Changing a minibinder against a bacterial histidine triad (HIT) protein

The binder covers a largely hydrophobic surface of the HIT protein, formed by loops and short helices near the N-terminus and by a neighbouring stretch from much later in the chain. The binder itself is a helical protein of 91 residues.

Target sequence: MSDETCIFCDIAANKMPAFRIYEDDRTLAFADINPATPGHTLVIPKQHYVNIMELTPGDVAAVHQTVQRVARAIKATLKPEGIMIAQLNGAAAGQVIMHYHVHLIPRNPGDALSAMSWQMKPGDMAQIEKLAAQIASVL

Starting binder sequence: MIDFENVKDLEDIEEFLDAVEKKGNLDYSEYVILYQFLPEIASDDAAFKEFRSIYREMYKAQFNNDDEKYRKAFRAFIKLMRKILEAKKKQ

Computed backbone of the complex, before any changes:
């Protein structure tokens, strides 16, 4: 329990209600009450991290093991044709709650997200090569 | 639903807030638009603290089906966004 005003910390500590789906000692899965599609589920670490850069390797693993477990349960029960798994870091990427969380969003043809698109188009190959080298240089 | 692609400047955000206020609720895509154009809600300590408190009240109200408390928190949210917008316009 790291931030008294964080709603996801309070959900993890049972101080705010939620429709809980799975819980272990490090993680919690619960329903999003403003779902993008039916069955939209969130998975969080119980410890407060803002984004992917802050998680320990152990909690990265714990969260994504729970993500896999919950995805299998969604597949078995709701039988969606696909599952979108998304994690957003920073307001510019669409992060609203500043506690690391992974979305699992069941997808079917014609669903509410079908109007969304990110256009794939040919890039500038010289710029692509330059940016790839820059990113690699600090790993 | 407000056309996401037509929001280009602070005057557009003002019209967007007017429309959302009349609608009386905010969906996820509308939150994304507001955060992209008014990122101070996440980066300014006072605004962020106020937003978190409002979000908690909206969440509780939704969970409990309390329309009166939801509308109160929603009005506070719109007021906060207008305050941020007005401060930004004076920069």
């Amino acid at each position: 329990m790291s931030d008294e005003t964080c709603i996801f910390c309070d959900i993890a500590a049972n101080k705010m209600p939620a429709f809980r789906i799975y819980e272990d000692d490090r993680t919690l899965a619960f329903a999003d009450i403003n779902p993008a599609t039916p069955g939209h589920t969130l998975v969080i670490p119980k410890q407060h991290y803002v984004n992917i850069m802050e998680l320990t390797p152990g909690d990265v693993a714990a969260v994504h093991q729970t993500v896999q477990r919950v995805a299998r349960a969604i597949k078995a029960t709701l039988k969606p044709e696909g599952i979108m798994i998304a994690q957003l870091n920073g307001a510019a990427a669409g992060q609203v709650i500043m506690h690391y969380h992974v979305h699992l969003i069941p997808r079917n043809p014609g669903d509410a997200l079908s109007a969304m698109s990110w256009q794939m188009k040919p890039g500038d190959m010289a710029q692509i090569e330059k940016l790839a080298a820059q990113i690699a240089s600090v790993l | 639903m407000i056309d996401f692609e037509n929001v280009k400047d602070l005057e557009d955000i003002e019209e967007f807030l007017d429309a959302v206020e009349k609608k009386g609720n905010l969906d996820y895509s509308e939150y994304v638009i507001l955060y992209q154009f008014l990122p101070e809600i996440a980066s300014d300590d006072a605004a962020f603290k106020e937003f978190r408190s409002i979000y908690r009240e909206m969440y509780k109200a939704q969970f409990n089906n309390d329309d009166e408390k939801y509308r109160k928190a929603f009005r506070a949210f719109i007021k906060l966004m207008r305050k941020i917008l007005e401060a930004k316009k004076k920069q």

At the start, binder helix 4 runs across target Ile7, Met16, Ile33 and Ile97, while helix 2 lies by target Ala91, Gly94 and Val96. All structures here are computed rather than measured, so read every effect on binding as a prediction. Each mutant is made from, and compared with, the best design so far, called the reference.

1. Problem: Would F48L/F51L/Y55A/Y59L hurt how this binder sticks to the target? Solution: Yes, it is predicted to hurt badly. In the reference, these helix 4 rings cover target Met98 (Phe48), Val96 (Phe51), Ile7 and Ile97 (Tyr55), and Ile7, Ile11, Met16 and Ile33 (Tyr59). Binder Tyr59 also hydrogen-bonds to the backbone of target Pro17. The mutant cannot be placed reliably, probably because smaller side chains leave this hydrophobic surface poorly filled.

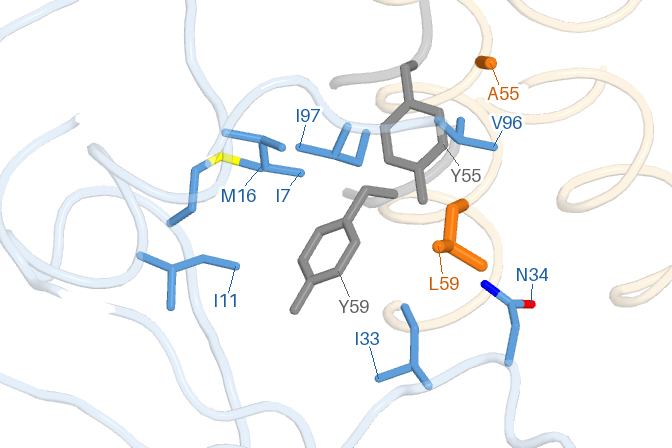
Y59L and Y55A, laid onto the reference pose near target Ile7, Met16, Ile33 and Ile97, with old side chains gray, new ones orange and target residues blue. In every panel, a dashed line is a polar contact in that particular model; some don't hold up in repeat predictions, and the text doesn't count them.

2. Problem: Judge Y35F/F48M/R52Q: does binding drop? Solution: No, predicted binding climbs, and this becomes the reference. On helix 2, Phe35 keeps the tyrosine's contacts with target Ala91 and Val96. On helix 4, Met48 retains target Met98 and adds Met1, while Gln52 gives up arginine's salt bridge to target Asp3 and hydrogen bond to Thr5, which it now only grazes. Better nonpolar fit may outweigh those losses, but no single change can be credited.

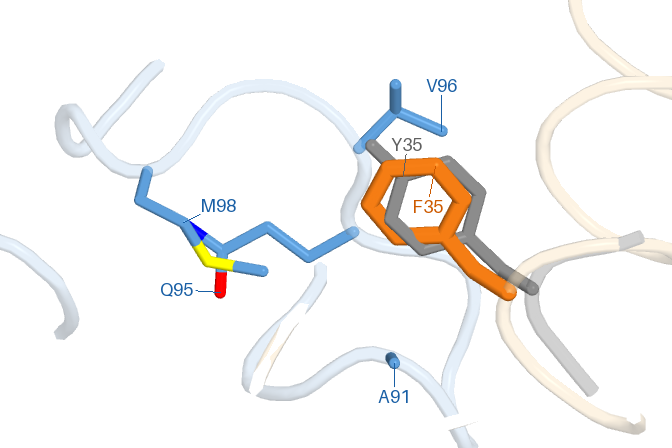
Y35F beside target Ala91, Gln95, Val96 and Met98.

3. Problem: Categorise F35Y/K49F/Y55H/Q62Y: affinity-enhancing, affinity-reducing or affinity-neutral? Solution: Strongly affinity-reducing, by prediction. Binder Tyr35 loses target Val96, and the smaller, more polar His55 leaves target Ile7 and Ile97, merely brushing Val96. Binder Tyr62 keeps target Ile33 but lacks glutamine's hydrogen bond to Asn34. A new contact between binder Phe49 and target Thr5 apparently cannot compensate.

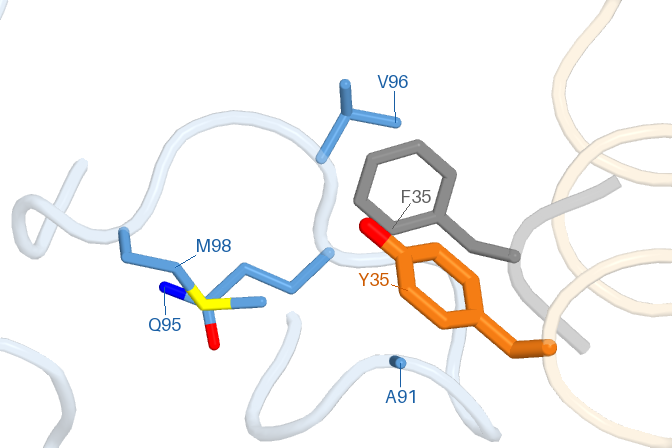
F35Y beside target Ala91, Gln95, Val96 and Met98.

4. Problem: Does Y28K strengthen or weaken the complex? Solution: It does neither in the model, so the reference stays. Tyr28 on helix 2 hydrogen-bonds to the backbone of target Gly94, whereas lysine only skims target Pro35, Ala36 and Ala112. That bond therefore seems dispensable.

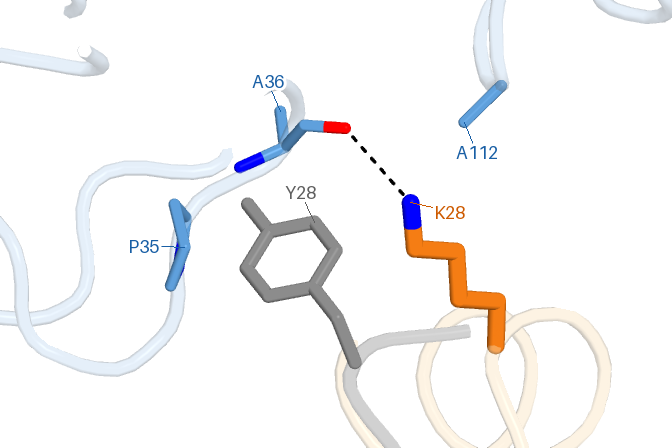
Y28K near target Pro35, Ala36 and Ala112, with the old binder laid onto the new pose.

5. Problem: What is the expected affinity change for R56K? Solution: An increase, and the mutant becomes the reference. Like arginine, Lys56 on helix 4 forms a salt bridge with target Asp10 and rests against Thr5 and Met16. It adds hydrogen bonds to the backbone of target Glu4 and Thr5, plus contact with Cys6 and Ile7. Its compact charged tip probably fits this loop better than arginine's broad one.

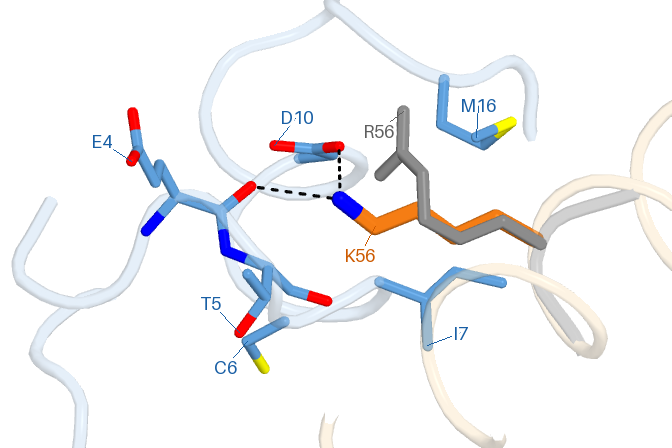
R56K among target Glu4, Thr5, Cys6, Ile7, Asp10 and Met16.

6. Problem: Tag D3E/F74L/K90A: better, worse or tie? Solution: Worse, as computed. Binder positions 74 and 90 on helix 5 make no lasting target contact, and Glu3, in a loop, just reaches target Gln119. Yet the pose shifts: binder Tyr28 and Val32 lose target Gly94, and binder Tyr31 loses target Val96, while binder Leu38 gains target Ala91 and Val96. Shrinking Phe74 might disturb the binder's own fold, though this is not isolated.

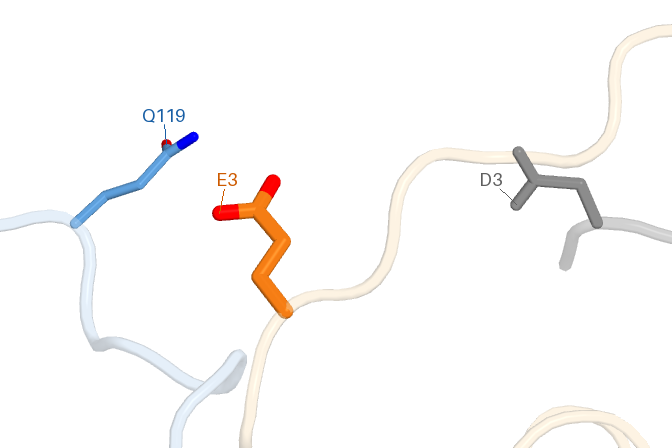
D3E near target Gln119, with the old binder laid onto the new pose.

7. Problem: Would K49R hurt binding? Solution: No, no real effect is predicted, and the reference stays. This helix 4 position keeps its positive charge, and its contact with target Thr5 merely becomes lighter.

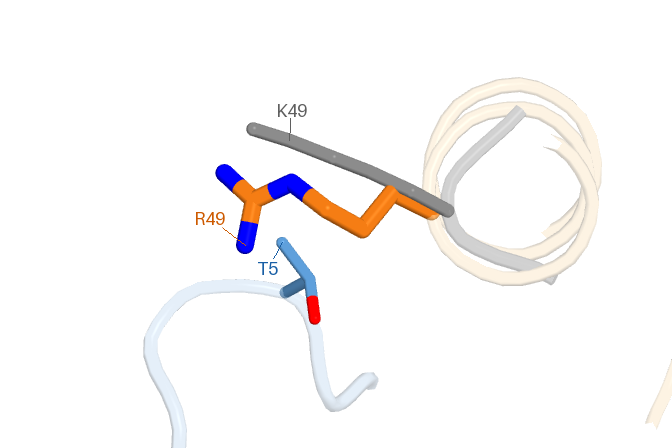
K49R beside target Thr5.

8. Problem: Judge Y31F/K56E/Y59D/Q62R: does binding drop? Solution: Yes, predicted binding drops sharply, and no dependable pose emerges. In the reference geometry, binder Glu56 would face the like charge of target Asp10, and binder Asp59 would replace a ring with a charge among hydrophobic residues. Both are plausible causes. Also at risk are binder Gln62's bond to target Asn34 and binder Tyr31's contact with target Val96.

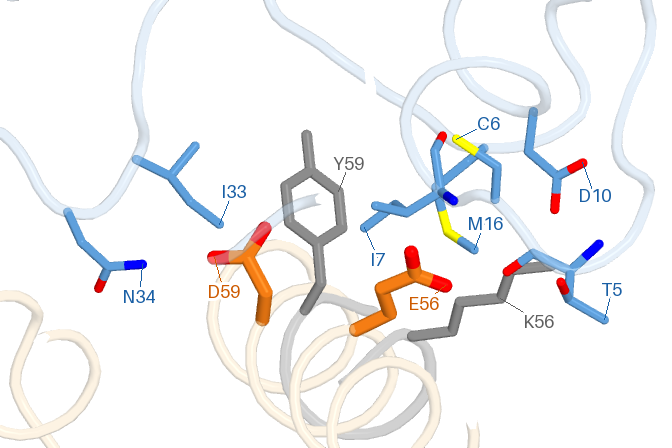
K56E and Y59D, laid onto the reference pose near target Ile7, Asp10, Met16 and Ile33.

9. Problem: Categorise D3E/K49R/S53I/K60L: affinity-enhancing, affinity-reducing or affinity-neutral? Solution: Affinity-enhancing in the model, so all four changes enter the reference. On helix 4, Ile53 reaches target Thr5, which serine does not, and Leu60 covers target Pro17 as well as Met16. Binder Arg49 stays on target Thr5, binder Glu3 remains off the interface, and binder Lys56 loses target Cys6. Since K49R alone is neutral, the added nonpolar contact at 53 and 60 is the likeliest explanation.

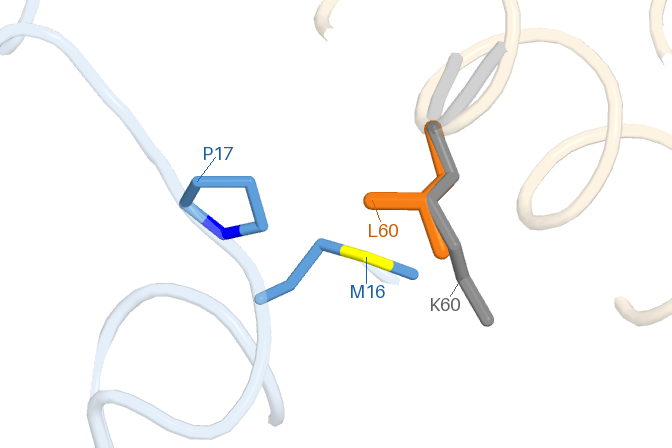
K60L beside target Met16 and Pro17.

10. Problem: Does I2F/I33A/P39D strengthen or weaken the complex? Solution: Neither, by prediction, and the changes are not kept. These binder positions, in a loop, helix 2 and helix 3 respectively, have no persistent target contact before or after. Binder Phe35 loses target Ala91 and Met98 without evident cost.

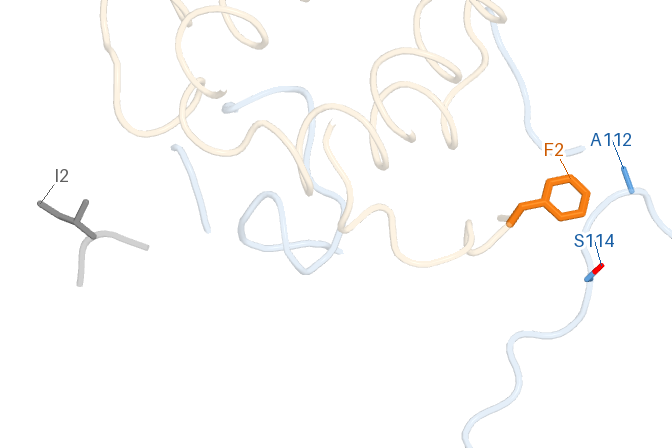
I2F near target Ala112 and Ser114, with the old binder laid onto the new pose.

11. Problem: What is the expected affinity change for V7I? Solution: None to speak of, so the reference stays. The binder's helix 1 gains a slightly larger hydrophobic side chain, but neither version engages the target.

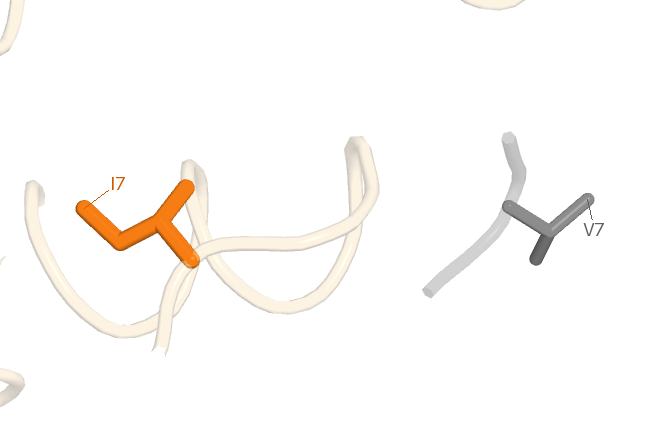
V7I, with the old binder laid onto the new pose and no target residue close enough to draw.

12. Problem: Tag F51L/Q52M/K56F: better, worse or tie? Solution: Far worse, as modelled. Binder Phe56 lies against target Thr5, Cys6, Ile7 and Asp10, but a ring cannot supply lysine's salt bridge or hydrogen bonds. Binder Leu51 falls short of target Val96. Binder Met52 trades the hydrogen bond that Gln52 now makes to target Thr5 for contact with Ile97. Binder Phe35 and Met48 also lose target Met98, so polar and nonpolar losses may both contribute.

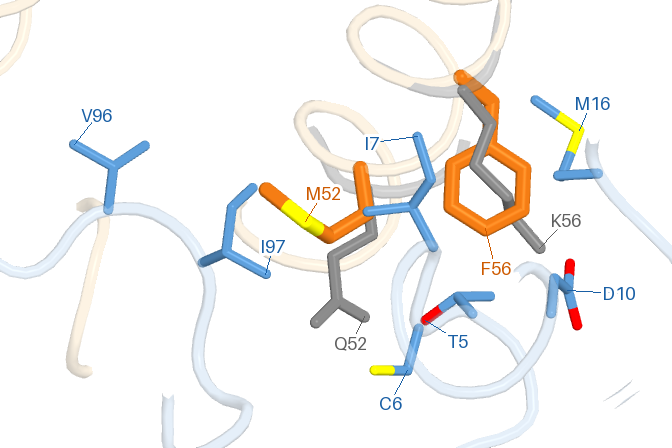
K56F and Q52M near target Thr5, Ile7, Asp10, Val96 and Ile97.

13. Problem: Would I2F alone hurt binding? Solution: No, the prediction shows no real effect, and the change is not kept. Neither side chain at this binder loop position settles against the target, consistent with mutant 10.

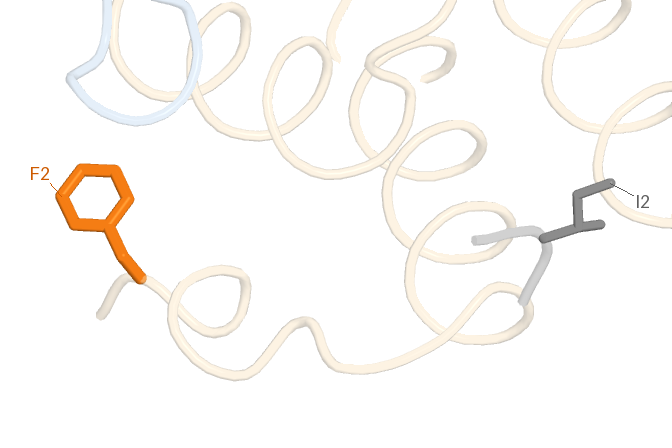
I2F, with the old binder laid onto the new pose and no target residue close enough to draw.

14. Problem: Judge P39D alone: does binding drop? Solution: No, predicted binding holds steady, and the reference stays. This helix 3 position remains off the interface. As in mutant 10, binder Phe35 loses target Ala91 and Met98 while keeping Val96, suggesting that those lost contacts can be spared.

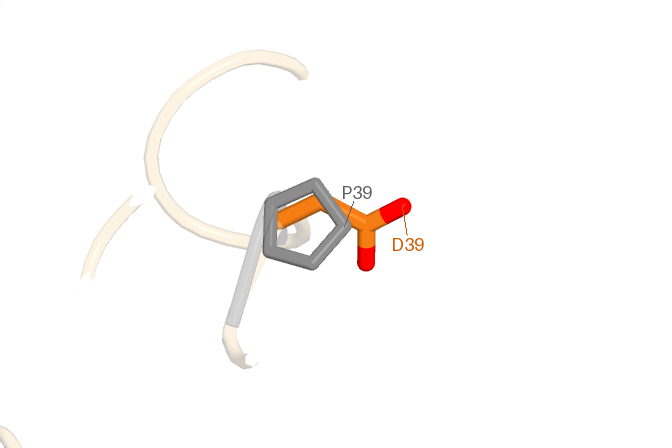
P39D, with no target residue close enough to draw.

15. Problem: Categorise E14D: affinity-enhancing, affinity-reducing or affinity-neutral? Solution: Affinity-neutral, as computed, and not carried forward. The change shortens an acidic side chain on helix 1 that has no regular partner on the target in either form.

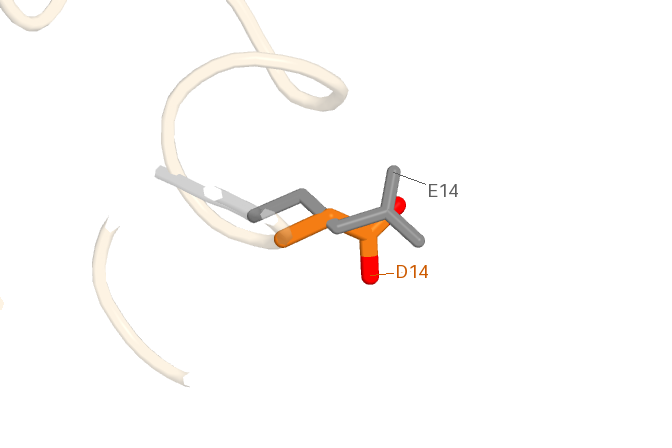
E14D, with no target residue close enough to draw.

16. Problem: Does A42L/I53P/K56M/F63W strengthen or weaken the complex? Solution: It is predicted to weaken it. Binder Met56 still touches target Thr5 and Ile7 but lacks lysine's polar bonds. Binder Pro53 loses target Thr5 and may strain helix 4. Elsewhere, binder Phe51 loses target Val96, and binder Phe35 loses target Ala91 and Met98. Leu42 on helix 3 takes up that pair, and binder Trp63 preserves contact with target Pro17, Ala18, Phe19 and Ile33, but this seems insufficient.

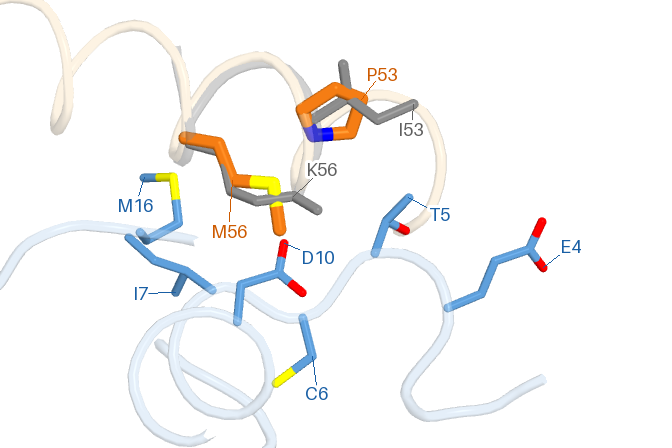
K56M and I53P near target Glu4, Thr5, Cys6, Ile7, Asp10 and Met16.

17. Problem: What is the expected affinity change for F35Y/Q52L/Q62D? Solution: A large decrease. The short, charged binder Asp62 loses target Ile33 and Asn34, and binder Leu52 touches target Thr5 without hydrogen-bonding. Binder Tyr35 gains a bond to the backbone of target Val96 but leaves Ala91, while binder Tyr28 and Val32 move from target Gly94 to Asn34 and Val96 respectively. Mutant 3 also combines F35Y with loss of Gln62, so both are suspect, but neither is isolated.

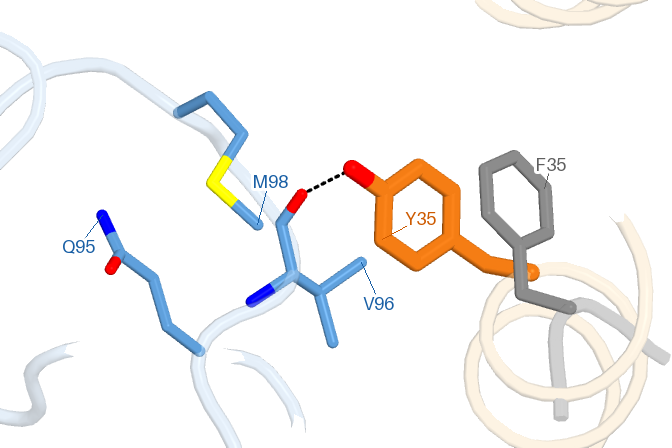
F35Y near target Gln95, Val96 and Met98, with the old binder laid onto the new pose.

18. Problem: Tag F51L/Q52F/Y55I/L60F: better, worse or tie? Solution: Worse, by prediction. Binder Leu51 and Ile55 no longer reach target Val96, Ile7 and Ile97. The new rings find no new partners: Phe60 stays on target Met16 and Pro17, and Phe52 meets target Thr5 without a hydrogen bond. Binder Phe35 loses target Ala91 and Met98, and binder Gln36 exchanges its bond to the backbone of target Ala92 for contact with Ala91. As in mutant 1, smaller side chains at 51 and 55 probably leave gaps.

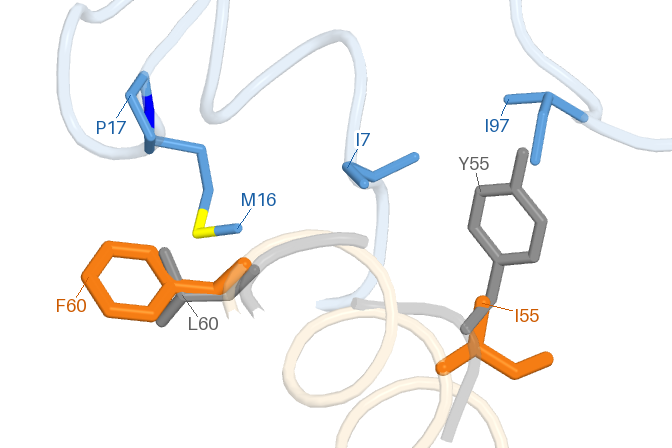
L60F and Y55I near target Ile7, Met16, Pro17 and Ile97.

The best design is mutant 9, which carries D3E/Y35F/F48M/K49R/R52Q/S53I/R56K/K60L and is predicted to bind far better than the start.

Final binder sequence: MIEFENVKDLEDIEEFLDAVEKKGNLDYSEYVILFQFLPEIASDDAAMREFQIIYKEMYLAQFNNDDEKYRKAFRAFIKLMRKILEAKKKQ

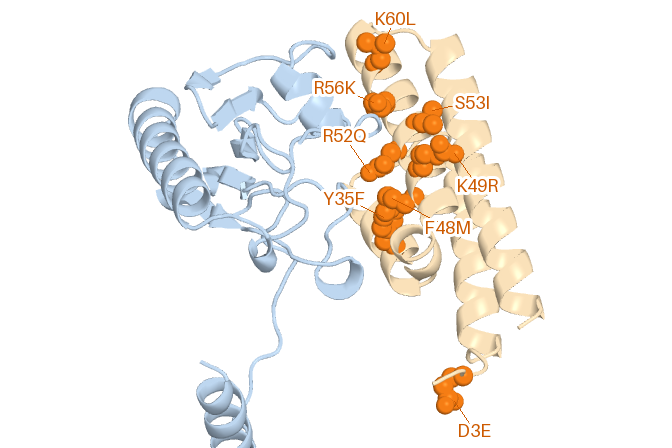
The whole final complex, with the target pale blue, the binder pale orange and side chains that differ from the start as orange spheres.

The predictions favor an aromatic face on binder helix 4: Phe51 on target Val96, Tyr55 on target Ile7 and Ile97, Tyr59 among target Ile7, Ile11, Met16 and Ile33, and Phe63 over target Pro17 to Phe19. The clearest single preference is lysine at binder position 56, which pairs with target Asp10 and bonds to the nearby backbone. Evidence from combined changes favors binder glutamines at 62 and 52, facing target Asn34 and Thr5, and nonpolar side chains at 35, 48, 53 and 60. It argues against shrinking the central rings, putting acids at 56, 59 or 62, removing the positive charge at 56, or placing proline within helix 4. Changes away from the interface mostly leave predicted binding unchanged, though they can shift the pose at a cost.